Shaping an antibody Fv against a DUF982 protein

How can an antibody hold a surface where charged side chains sit right beside greasy ones? This site on a DUF982 domain-containing protein from Rhizobiaceae mixes arginines, lysines and a glutamate with hydrophobic residues, spread mostly over helices and a short loop. Polar groups that give up their water need new partners, while nonpolar ones need a close fit. All structures and binding outcomes here are computed predictions, with none measured at the bench.

Target sequence: MKAAEWSKVVWLEIGDGNPTRIRVSNSRQAAECLLERWSRKNNRAYKHAVMGCSRALKGLISDEIARIFLVEAAKQANYSFTVTKNENSVSKLEAEIAAITDQLLAAERAQISAH

Starting Fv: VH: QVQLQESGAELVRPGASVKLSCKASGYTFTDYHMNWVKQRPGQGLEWIGNIYPGNGKTNYNQKFKDKATLTVDKSSNTAYIQLSSPTSEDSAVYYCTREDVDTTYWGQGTTLTVSA VL: DIQLTQSPALMSASPGEKVTMTCSASSSITDSYWYQQKPRSSPKPWIYLADNLASGVPARFSGSGSGTSYSLTISSMEAEDAATYYCQQFDNAPLTFGGGTKLELK

Folding the sequences together gives this model.
């Protein structure tokens, strides 16, 4: 089964001396990263992240919870990371609402400028 | 603040289908699984199943697969449990729950009474 | 299915007594979760990830365990601790709860 996309993407920098930047956008990618790329594995934050990803992939918890566990593990490991919106997770309806909202904000800004 | 507001107590006759609701607020409804848990008087807790509102996918406890149907209405942020052909064994308190990393949110519970 | 057996089913403790209750799993689990429930109220999260106290839980409570054996301990019983405590496993569907330990004030 293909893992569901997170609403946000976690960008990690992992590696001593010459870190590589890794894009993590779902719980499967997070599990792979934790198992194959992580250097500090003997702590609770790491164990919780592995467990969180496993539970999410089984459909027991939401994928957003797994992402939160991954971020905490990255903090404990002192990895640099950033979190950005995942455009691949936006539904067609939500994308249409966002476009309409942008049009309304532009009209409101024009109205404010006229005053 | 996360809130799960369940529908009011129900009294039904055996065999009359019933649908209980759980309205969620204070978070993005489509991002988190909603669980349903049954508690009979003086007995423990039984997990009925969950539903992911983002895509409607369900997971059922095999014990309840022919009894319960879980659905959601994304426009109203509401989860539902429908119980088919209720019997006295279905008289219980039904909770909706949402898991988080360091807590679980519980609705106040809906008491269902199935009477003759 | 992973079965959770709580012991004892019923116990009493006087104020100030140490209380320990157990949760035994039919196969190894990663962590236990614990809930406190009082009459006519929803269960409240009490301990998560085996040994972390949920928000607002008094420091006299603690959790421990691994594999198939988990416990909840109250270092010094207080009247408000009288309740039913449930353990839960979160490793595999169906999610399952223990049968509960009812703790009464002696």
């Amino acid at each position: 089964m293909k893992a569901a996309e997170w609403s946000k993407v976690v960008w990690l920098e992992i590696g001593d001396g010459n870190p590589t930047r890794i894009r993590v956008s779902n719980s499967r990618q997070a599990a792979e990263c934790l198992l194959e790329r992580w250097s500090r594995k003997n702590n609770r934050a790491y164990k919780h992240a592995v467990m969180g990803c496993s539970r999410a992939l089984k459909g027991l918890i939401s994928d957003e919870i797994a992402r939160i566990f991954l971020v905490e593990a990255a903090k404990q490991a002192n990895y640099s990371f950033t979190v950005t919106k995942n455009e691949n997770s936006v539904s067609k309806l939500e994308a249409e609402i966002a476009a309409i909202t942008d049009q309304l904000l532009a009209a409101e800004r024009a109205q404010i400028s006229a005053h | 603040q996360v809130q799960l507001q369940e529908s009011g107590a129900e009294l039904v006759r055996p065999g009359a289908s019933v649908k209980l609701s759980c309205k969620a607020s204070g978070y993005t409804f489509t991002d988190y699984h909603m669980n349903w848990v049954k508690q009979r008087p003086g007995q423990g807790l039984e997990w009925i199943g969950n539903i992911y509102p983002g895509n409607g996918k369900t997971n059922y406890n095999q014990k309840f697969k022919d009894k319960a149907t879980l659905t959601v209405d994304k426009s109203s942020n509401t989860a539902y449990i429908q119980l088919s052909s209720p019997t006295s064994e279905d008289s219980a308190v039904y909770y909706c729950t949402r898991e988080d990393v360091d807590t679980t949110y519980w609705g106040q519970g809906t008491t269902l009474t199935v009477s003759a | 299915d992973i079965q959770l057996t709580q012991s004892p089913a019923l116990m009493s403790a006087s104020p100030g007594e140490k209380v320990t209750m157990t949760c035994s799993a039919s196969s190894s689990i990663t962590d236990s979760y614990w809930y406190q429930q009082k009459p006519r109220s929803s269960p409240k999260p009490w301990i998560y990830l085996a040994d972390n106290l949920a928000s607002g839980v008094p420091a006299r409570f603690s959790g421990s365990g691994s594999g198939t054996s988990y416990s909840l301990t109250i270092s010094s019983m207080e009247a408000e601790d009288a309740a039913t405590y449930y353990c839960q496993q979160f490793d595999n569907a169906p999610l399952t709860f223990g049968g509960g330990t009812k703790l009464e004030l002696k």

HC and LC mark the binder's heavy and light chains, and unmarked residues belong to the target. Numbering is sequential along each chain.

At the start, the heavy chain meets the loop from Gly59 to Ser62 and the following helix, where HC Val101 rests on Ile68 and Phe69. The light chain covers Arg44, His48, Met51, Arg55 and Lys58 and also reaches the loop.

Q: What does HC H33N + HC Y52N do, in CDR-H1 and CDR-H2?

A: The pair is superior to the start by the score and is carried forward. HC Asn33 keeps the histidine's hydrogen bond to the Gly59 backbone, gives up packing against Ile61 and adds a backbone hydrogen bond to Ser62. A smaller polar residue may fit this loop better. HC position 52 has no steady contact either way, though its contribution cannot be separated.

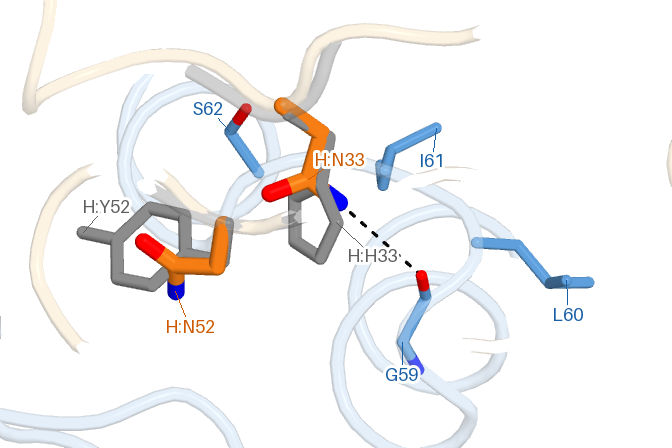
HC H33N + HC Y52N near Gly59 to Ser62, with the old binder overlaid on the new pose, old side chains gray, new ones orange and target residues blue. Only one of the repeated predictions is pictured each time, with dashes for its possible hydrogen bonds; only those that persist from model to model count as bonds in the text.

Q: How does HC N50T + HC N55M fare in CDR-H2?

A: By the score, it is inferior to the best design so far. HC Asn50 hydrogen-bonds to the Gly59 backbone, whereas threonine only grazes it, perhaps for lack of reach. The new bond to Ser62 also disappears. Neither residue at HC position 55 engages the target steadily.

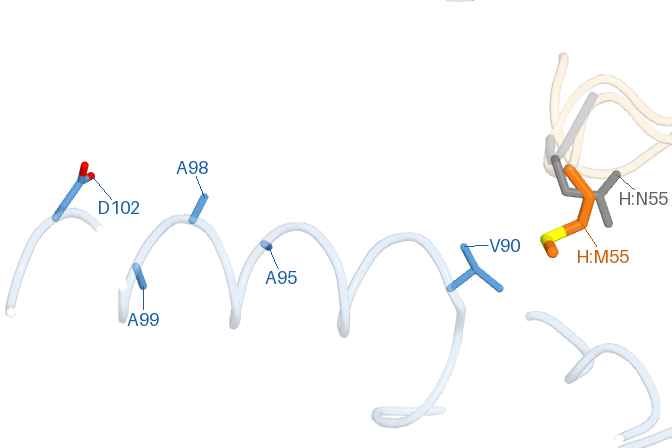
HC N55M with target residues Val90, Ala95, Ala98, Ala99 and Asp102.

Q: What follows from LC F90G + LC A93K in CDR-L3?

A: This trial is far inferior by the score and yields no reliable pose. LC Phe90 lies against Leu60 and Ile61, while LC Ala93 just brushes Leu60. Removing the ring plausibly leaves a hollow, and lysine adds positive charge near a basic patch.

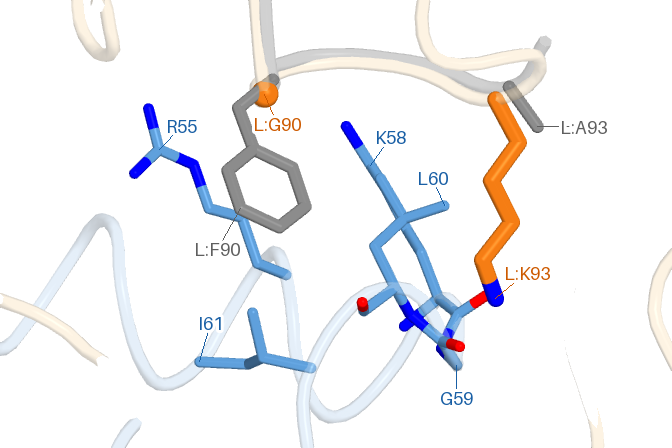
LC F90G + LC A93K overlaid on the earlier pose, beside Arg55 and Lys58 to Ile61.

Q: And HC Y32D + LC D31S, in the first CDR of each chain?

A: The result is again far inferior by the score, and the binder cannot be placed with confidence. HC Tyr32 covers Ile65, a nonpolar surface that a short, charged aspartate probably suits poorly. LC Asp31 only skims His48 and Met51, but its loss may also count.

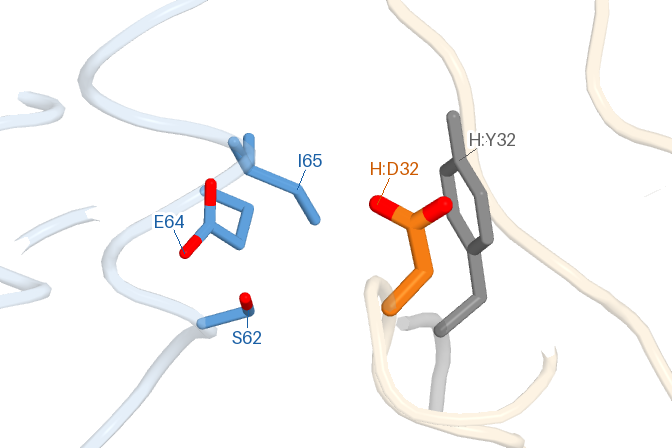
HC Y32D beside Ser62, Glu64 and Ile65.

Q: What happens with HC Y32Q + LC F90W?

A: These swaps are inferior by the score. HC Gln32 trades packing on Ile65 for a hydrogen bond to Ser62. LC Trp90 keeps Ile61 and the backbone bond to Arg55 but loses Leu60. HC Glu99 gains contacts with Ser62 and Ile65, apparently too little to compensate.

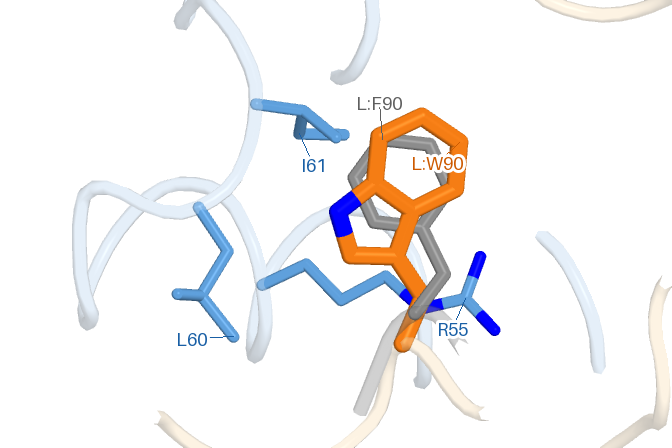
LC F90W beside Arg55, Leu60 and Ile61.

Q: How does CDR-L3 take LC D91K + LC N92L?

A: By the score, the variant is inferior. LC Asp91 makes a salt bridge with Arg55 and a backbone hydrogen bond to Lys58, and LC Asn92 also bonds to Lys58. The swaps erase all of these, leaving the lysine against Met51 and the leucine scarcely in contact. Neither new side chain can accept a hydrogen bond from these basic residues.

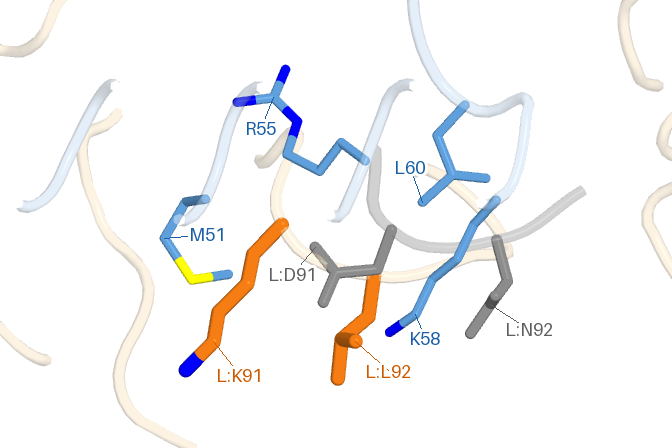
LC D91K + LC N92L among Met51, Arg55, Lys58 and Leu60.

Q: What about HC N59R + LC A93Y, in CDR-H2 and CDR-L3?

A: The pair is far inferior by the score, with no trustworthy pose. In the best design so far, HC Asn59 hydrogen-bonds to the Gly59 backbone and LC Ala93 sits at the edge of Leu60. Two much larger side chains may crowd the target's loop.

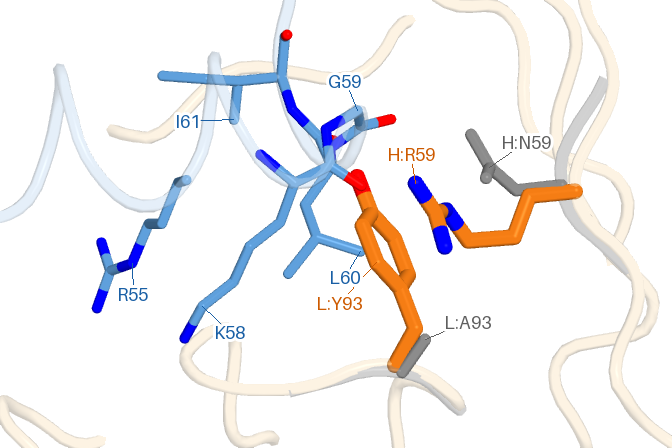
HC N59R + LC A93Y overlaid on the earlier pose, near Arg55 and Lys58 to Ile61.

Q: Where does HC N50G + LC F90Y lead?

A: It gives a design that is inferior by the score. LC Tyr90 reproduces the phenylalanine's contacts, while HC Gly50 has no side chain to bond with Gly59. That missing bond is the likelier cause, as with threonine earlier, although the added hydroxyl could carry its own cost.

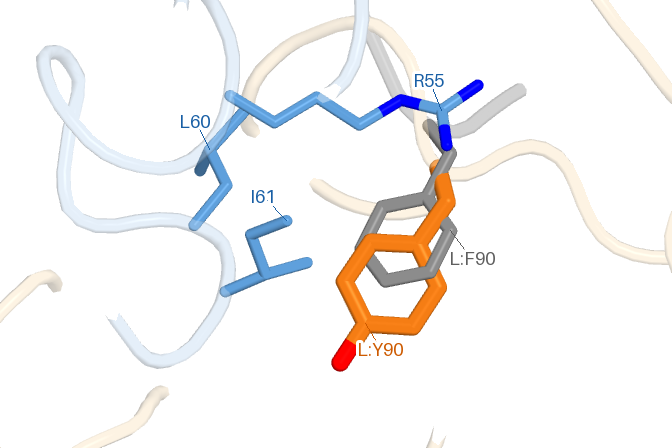
LC F90Y beside Arg55, Leu60 and Ile61.

Q: What is the effect of LC D91N + LC L95I, both in CDR-L3?

A: The design is about level by the score, and the swaps are not kept. LC Asn91 holds Arg55 by a hydrogen bond in place of the salt bridge, and LC Ile95 has less contact with Leu60 than leucine does. Bonds from LC Tyr33 to Arg55 and LC Asn92 to Lys58 vanish, possibly offset by a new salt bridge from LC Asp31 to Arg44.

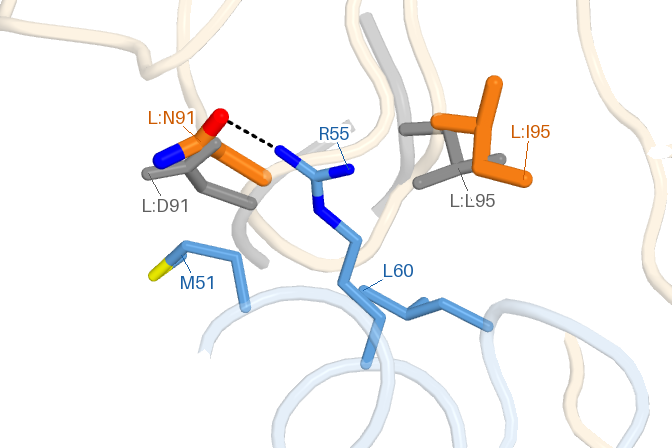
LC D91N + LC L95I near Met51, Arg55 and Leu60.

Q: How does LC N92D + LC L95V compare?

A: It is superior by the score and becomes the best design so far. LC Asp92 turns the hydrogen bond with Lys58 into a salt bridge, adding charge with almost no change of shape. LC Val95 largely lets go of Leu60, while LC Phe90 gains packing against Arg55. The charge pair is an appealing explanation, but neither swap is tested alone.

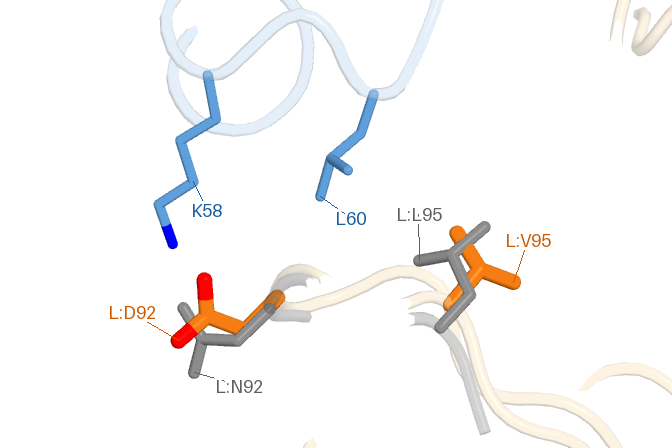
LC N92D + LC L95V beside Lys58 and Leu60.

Q: What comes of HC Y32K + HC N59D?

A: By the score, this trial is far inferior. HC Lys32 loses the tyrosine's packing on Glu64 and Ile65, and HC Asp59 loses the bond to the Gly59 backbone. Unlike asparagine, a charged aspartate side chain cannot donate a hydrogen bond, which may be what this position needs.

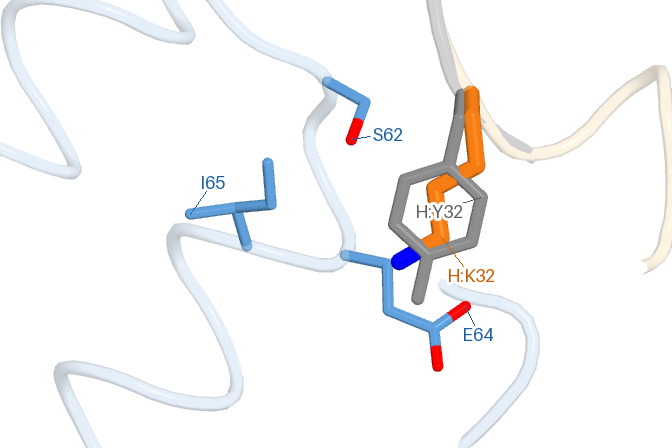
HC Y32K near Ser62, Glu64 and Ile65, with the old binder overlaid on the new pose.

Q: What does HC E99I + LC Y33E bring to CDR-H3 and CDR-L1?

A: The combination is inferior by the score. LC Glu33 replaces the tyrosine's hydrogen bond to Arg55 with a salt bridge, and HC position 99 goes from grazing Ile65 to grazing Ile61. The binder also shifts, costing HC Tyr32 its packing on Glu64 and HC Asn33 its packing on Ser62. These losses may outweigh the new charge pair.

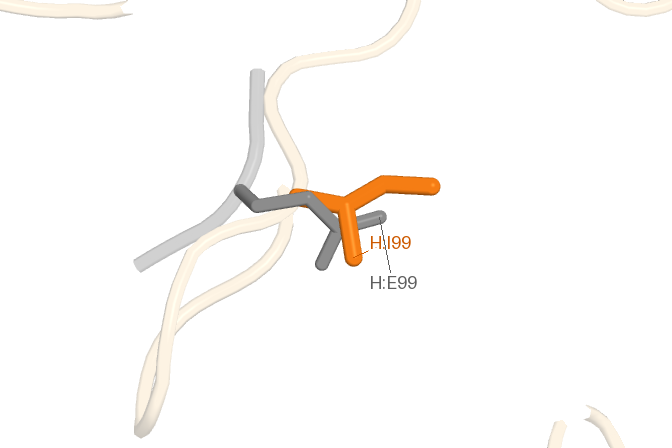
HC E99I, with the old binder overlaid on the new pose and no target residue near enough to draw.

Q: And LC D51E + LC V95A, in CDR-L2 and CDR-L3?

A: This pair, too, is inferior by the score. The longer LC Glu51 preserves the salt bridge with Arg44, while LC Ala95 loses even the valine's faint touch on Leu60. Elsewhere, the bond from HC Asn50 to Gly59 and some packing on Ser62 and Met51 disappear, suggesting that small changes in length unsettle the wider fit.

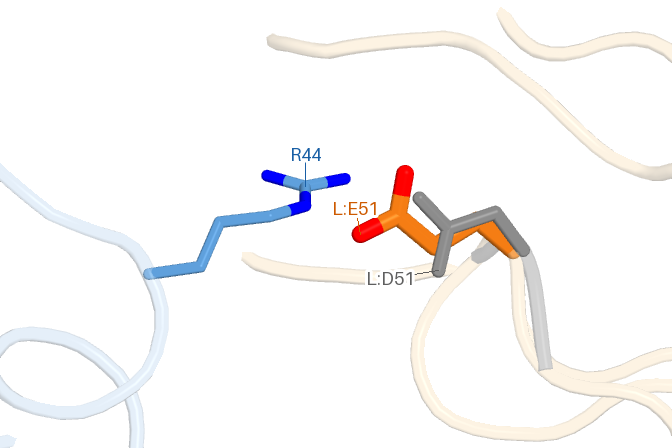
LC D51E beside Arg44, with the old binder overlaid on the new pose.

Q: How does LC Y33F + LC D91Y turn out?

A: It proves inferior by the score. Without the hydroxyl, LC Phe33 cannot hydrogen-bond to Arg55. LC Tyr91 settles on Met51 and abandons the aspartate's links to Arg55 and Lys58. A new bond from LC Thr30 to Arg55 seems an insufficient replacement.

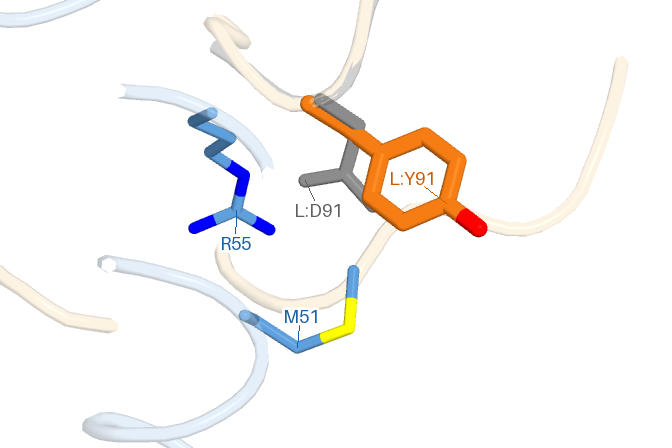
LC D91Y near Met51 and Arg55, with the old binder overlaid on the new pose.

Q: What happens with LC Y33G + LC D92S?

A: By the score there is little change, and the swaps are not adopted. The hydrogen bond from LC Tyr33 to Arg55 and the salt bridge to Lys58 both go, but LC Asp31 forms a salt bridge with Arg55. A neighboring acid can apparently make up for lost polar contacts.

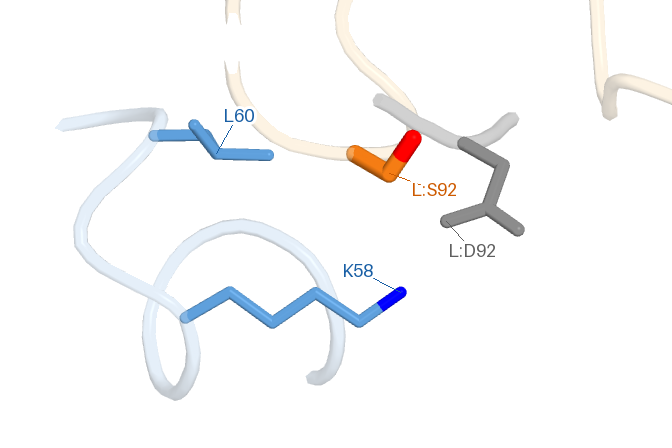
LC D92S beside Lys58 and Leu60.

Q: What does HC P53A + LC T30S do, in CDR-H2 and CDR-L1?

A: The design is superior by the score, and both swaps are kept. HC position 53 has no steady contact before or after, and LC Ser30 rests on Met51 as threonine does, so the local contacts do not explain the gain. Elsewhere, HC Asp31 gains a hydrogen bond to Ser7 and HC Tyr32 meets Ser62, perhaps because removing proline lets the heavy-chain loops adjust.

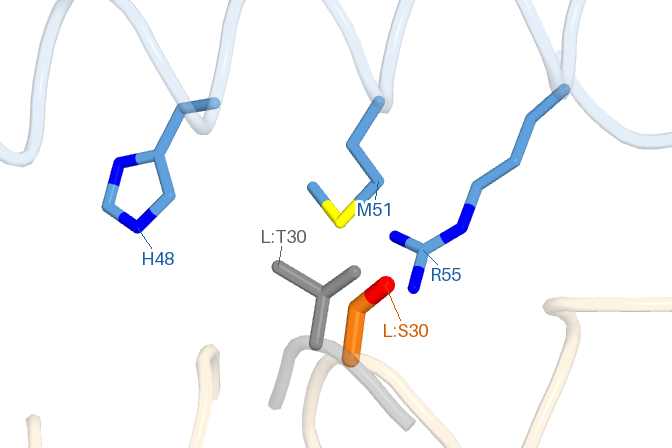
LC T30S near His48, Met51 and Arg55.

The best design overall carries HC H33N + Y52N + P53A and LC T30S + N92D + L95V. It is far superior to the start by the score, and its interface is predicted with confidence.

Final Fv: VH: QVQLQESGAELVRPGASVKLSCKASGYTFTDYNMNWVKQRPGQGLEWIGNINAGNGKTNYNQKFKDKATLTVDKSSNTAYIQLSSPTSEDSAVYYCTREDVDTTYWGQGTTLTVSA VL: DIQLTQSPALMSASPGEKVTMTCSASSSISDSYWYQQKPRSSPKPWIYLADNLASGVPARFSGSGSGTSYSLTISSMEAEDAATYYCQQFDDAPVTFGGGTKLELK

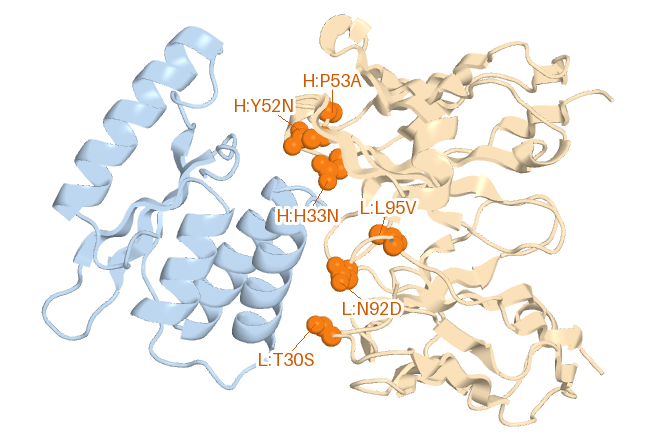
The whole final complex, with the target pale blue, the binder pale orange and side chains that differ from the start as orange spheres.

What, then, does this target want? Every swap comes paired, so preferences at single positions are inferences. Along the basic face, the predictions favor short acids: LC Asp51 for Arg44, LC Asp91 for Arg55 and LC Asp92 for Lys58, supported by LC Tyr33. Variants that give up one of these salt bridges stay level only where LC Asp31 forms another.

At the loop, the predictions favor compact amides, with HC Asn33, HC Asn50 and HC Asn59 all bonding to the Gly59 backbone. For nonpolar cover they favor HC Tyr32 over Ile65 and LC Phe90 over Ile61, while HC Val101, never varied, stays on Ile68 and Phe69. A medium aliphatic residue suffices at LC position 95.

The predicted results argue against charge at HC positions 32 and 59, loss of the amide at HC position 50, removal of the ring at LC position 90, lysine or tyrosine at LC position 91, and bulk at LC position 93. They favor adding complementary charge where the existing packing and backbone hydrogen bonds can largely stay in place.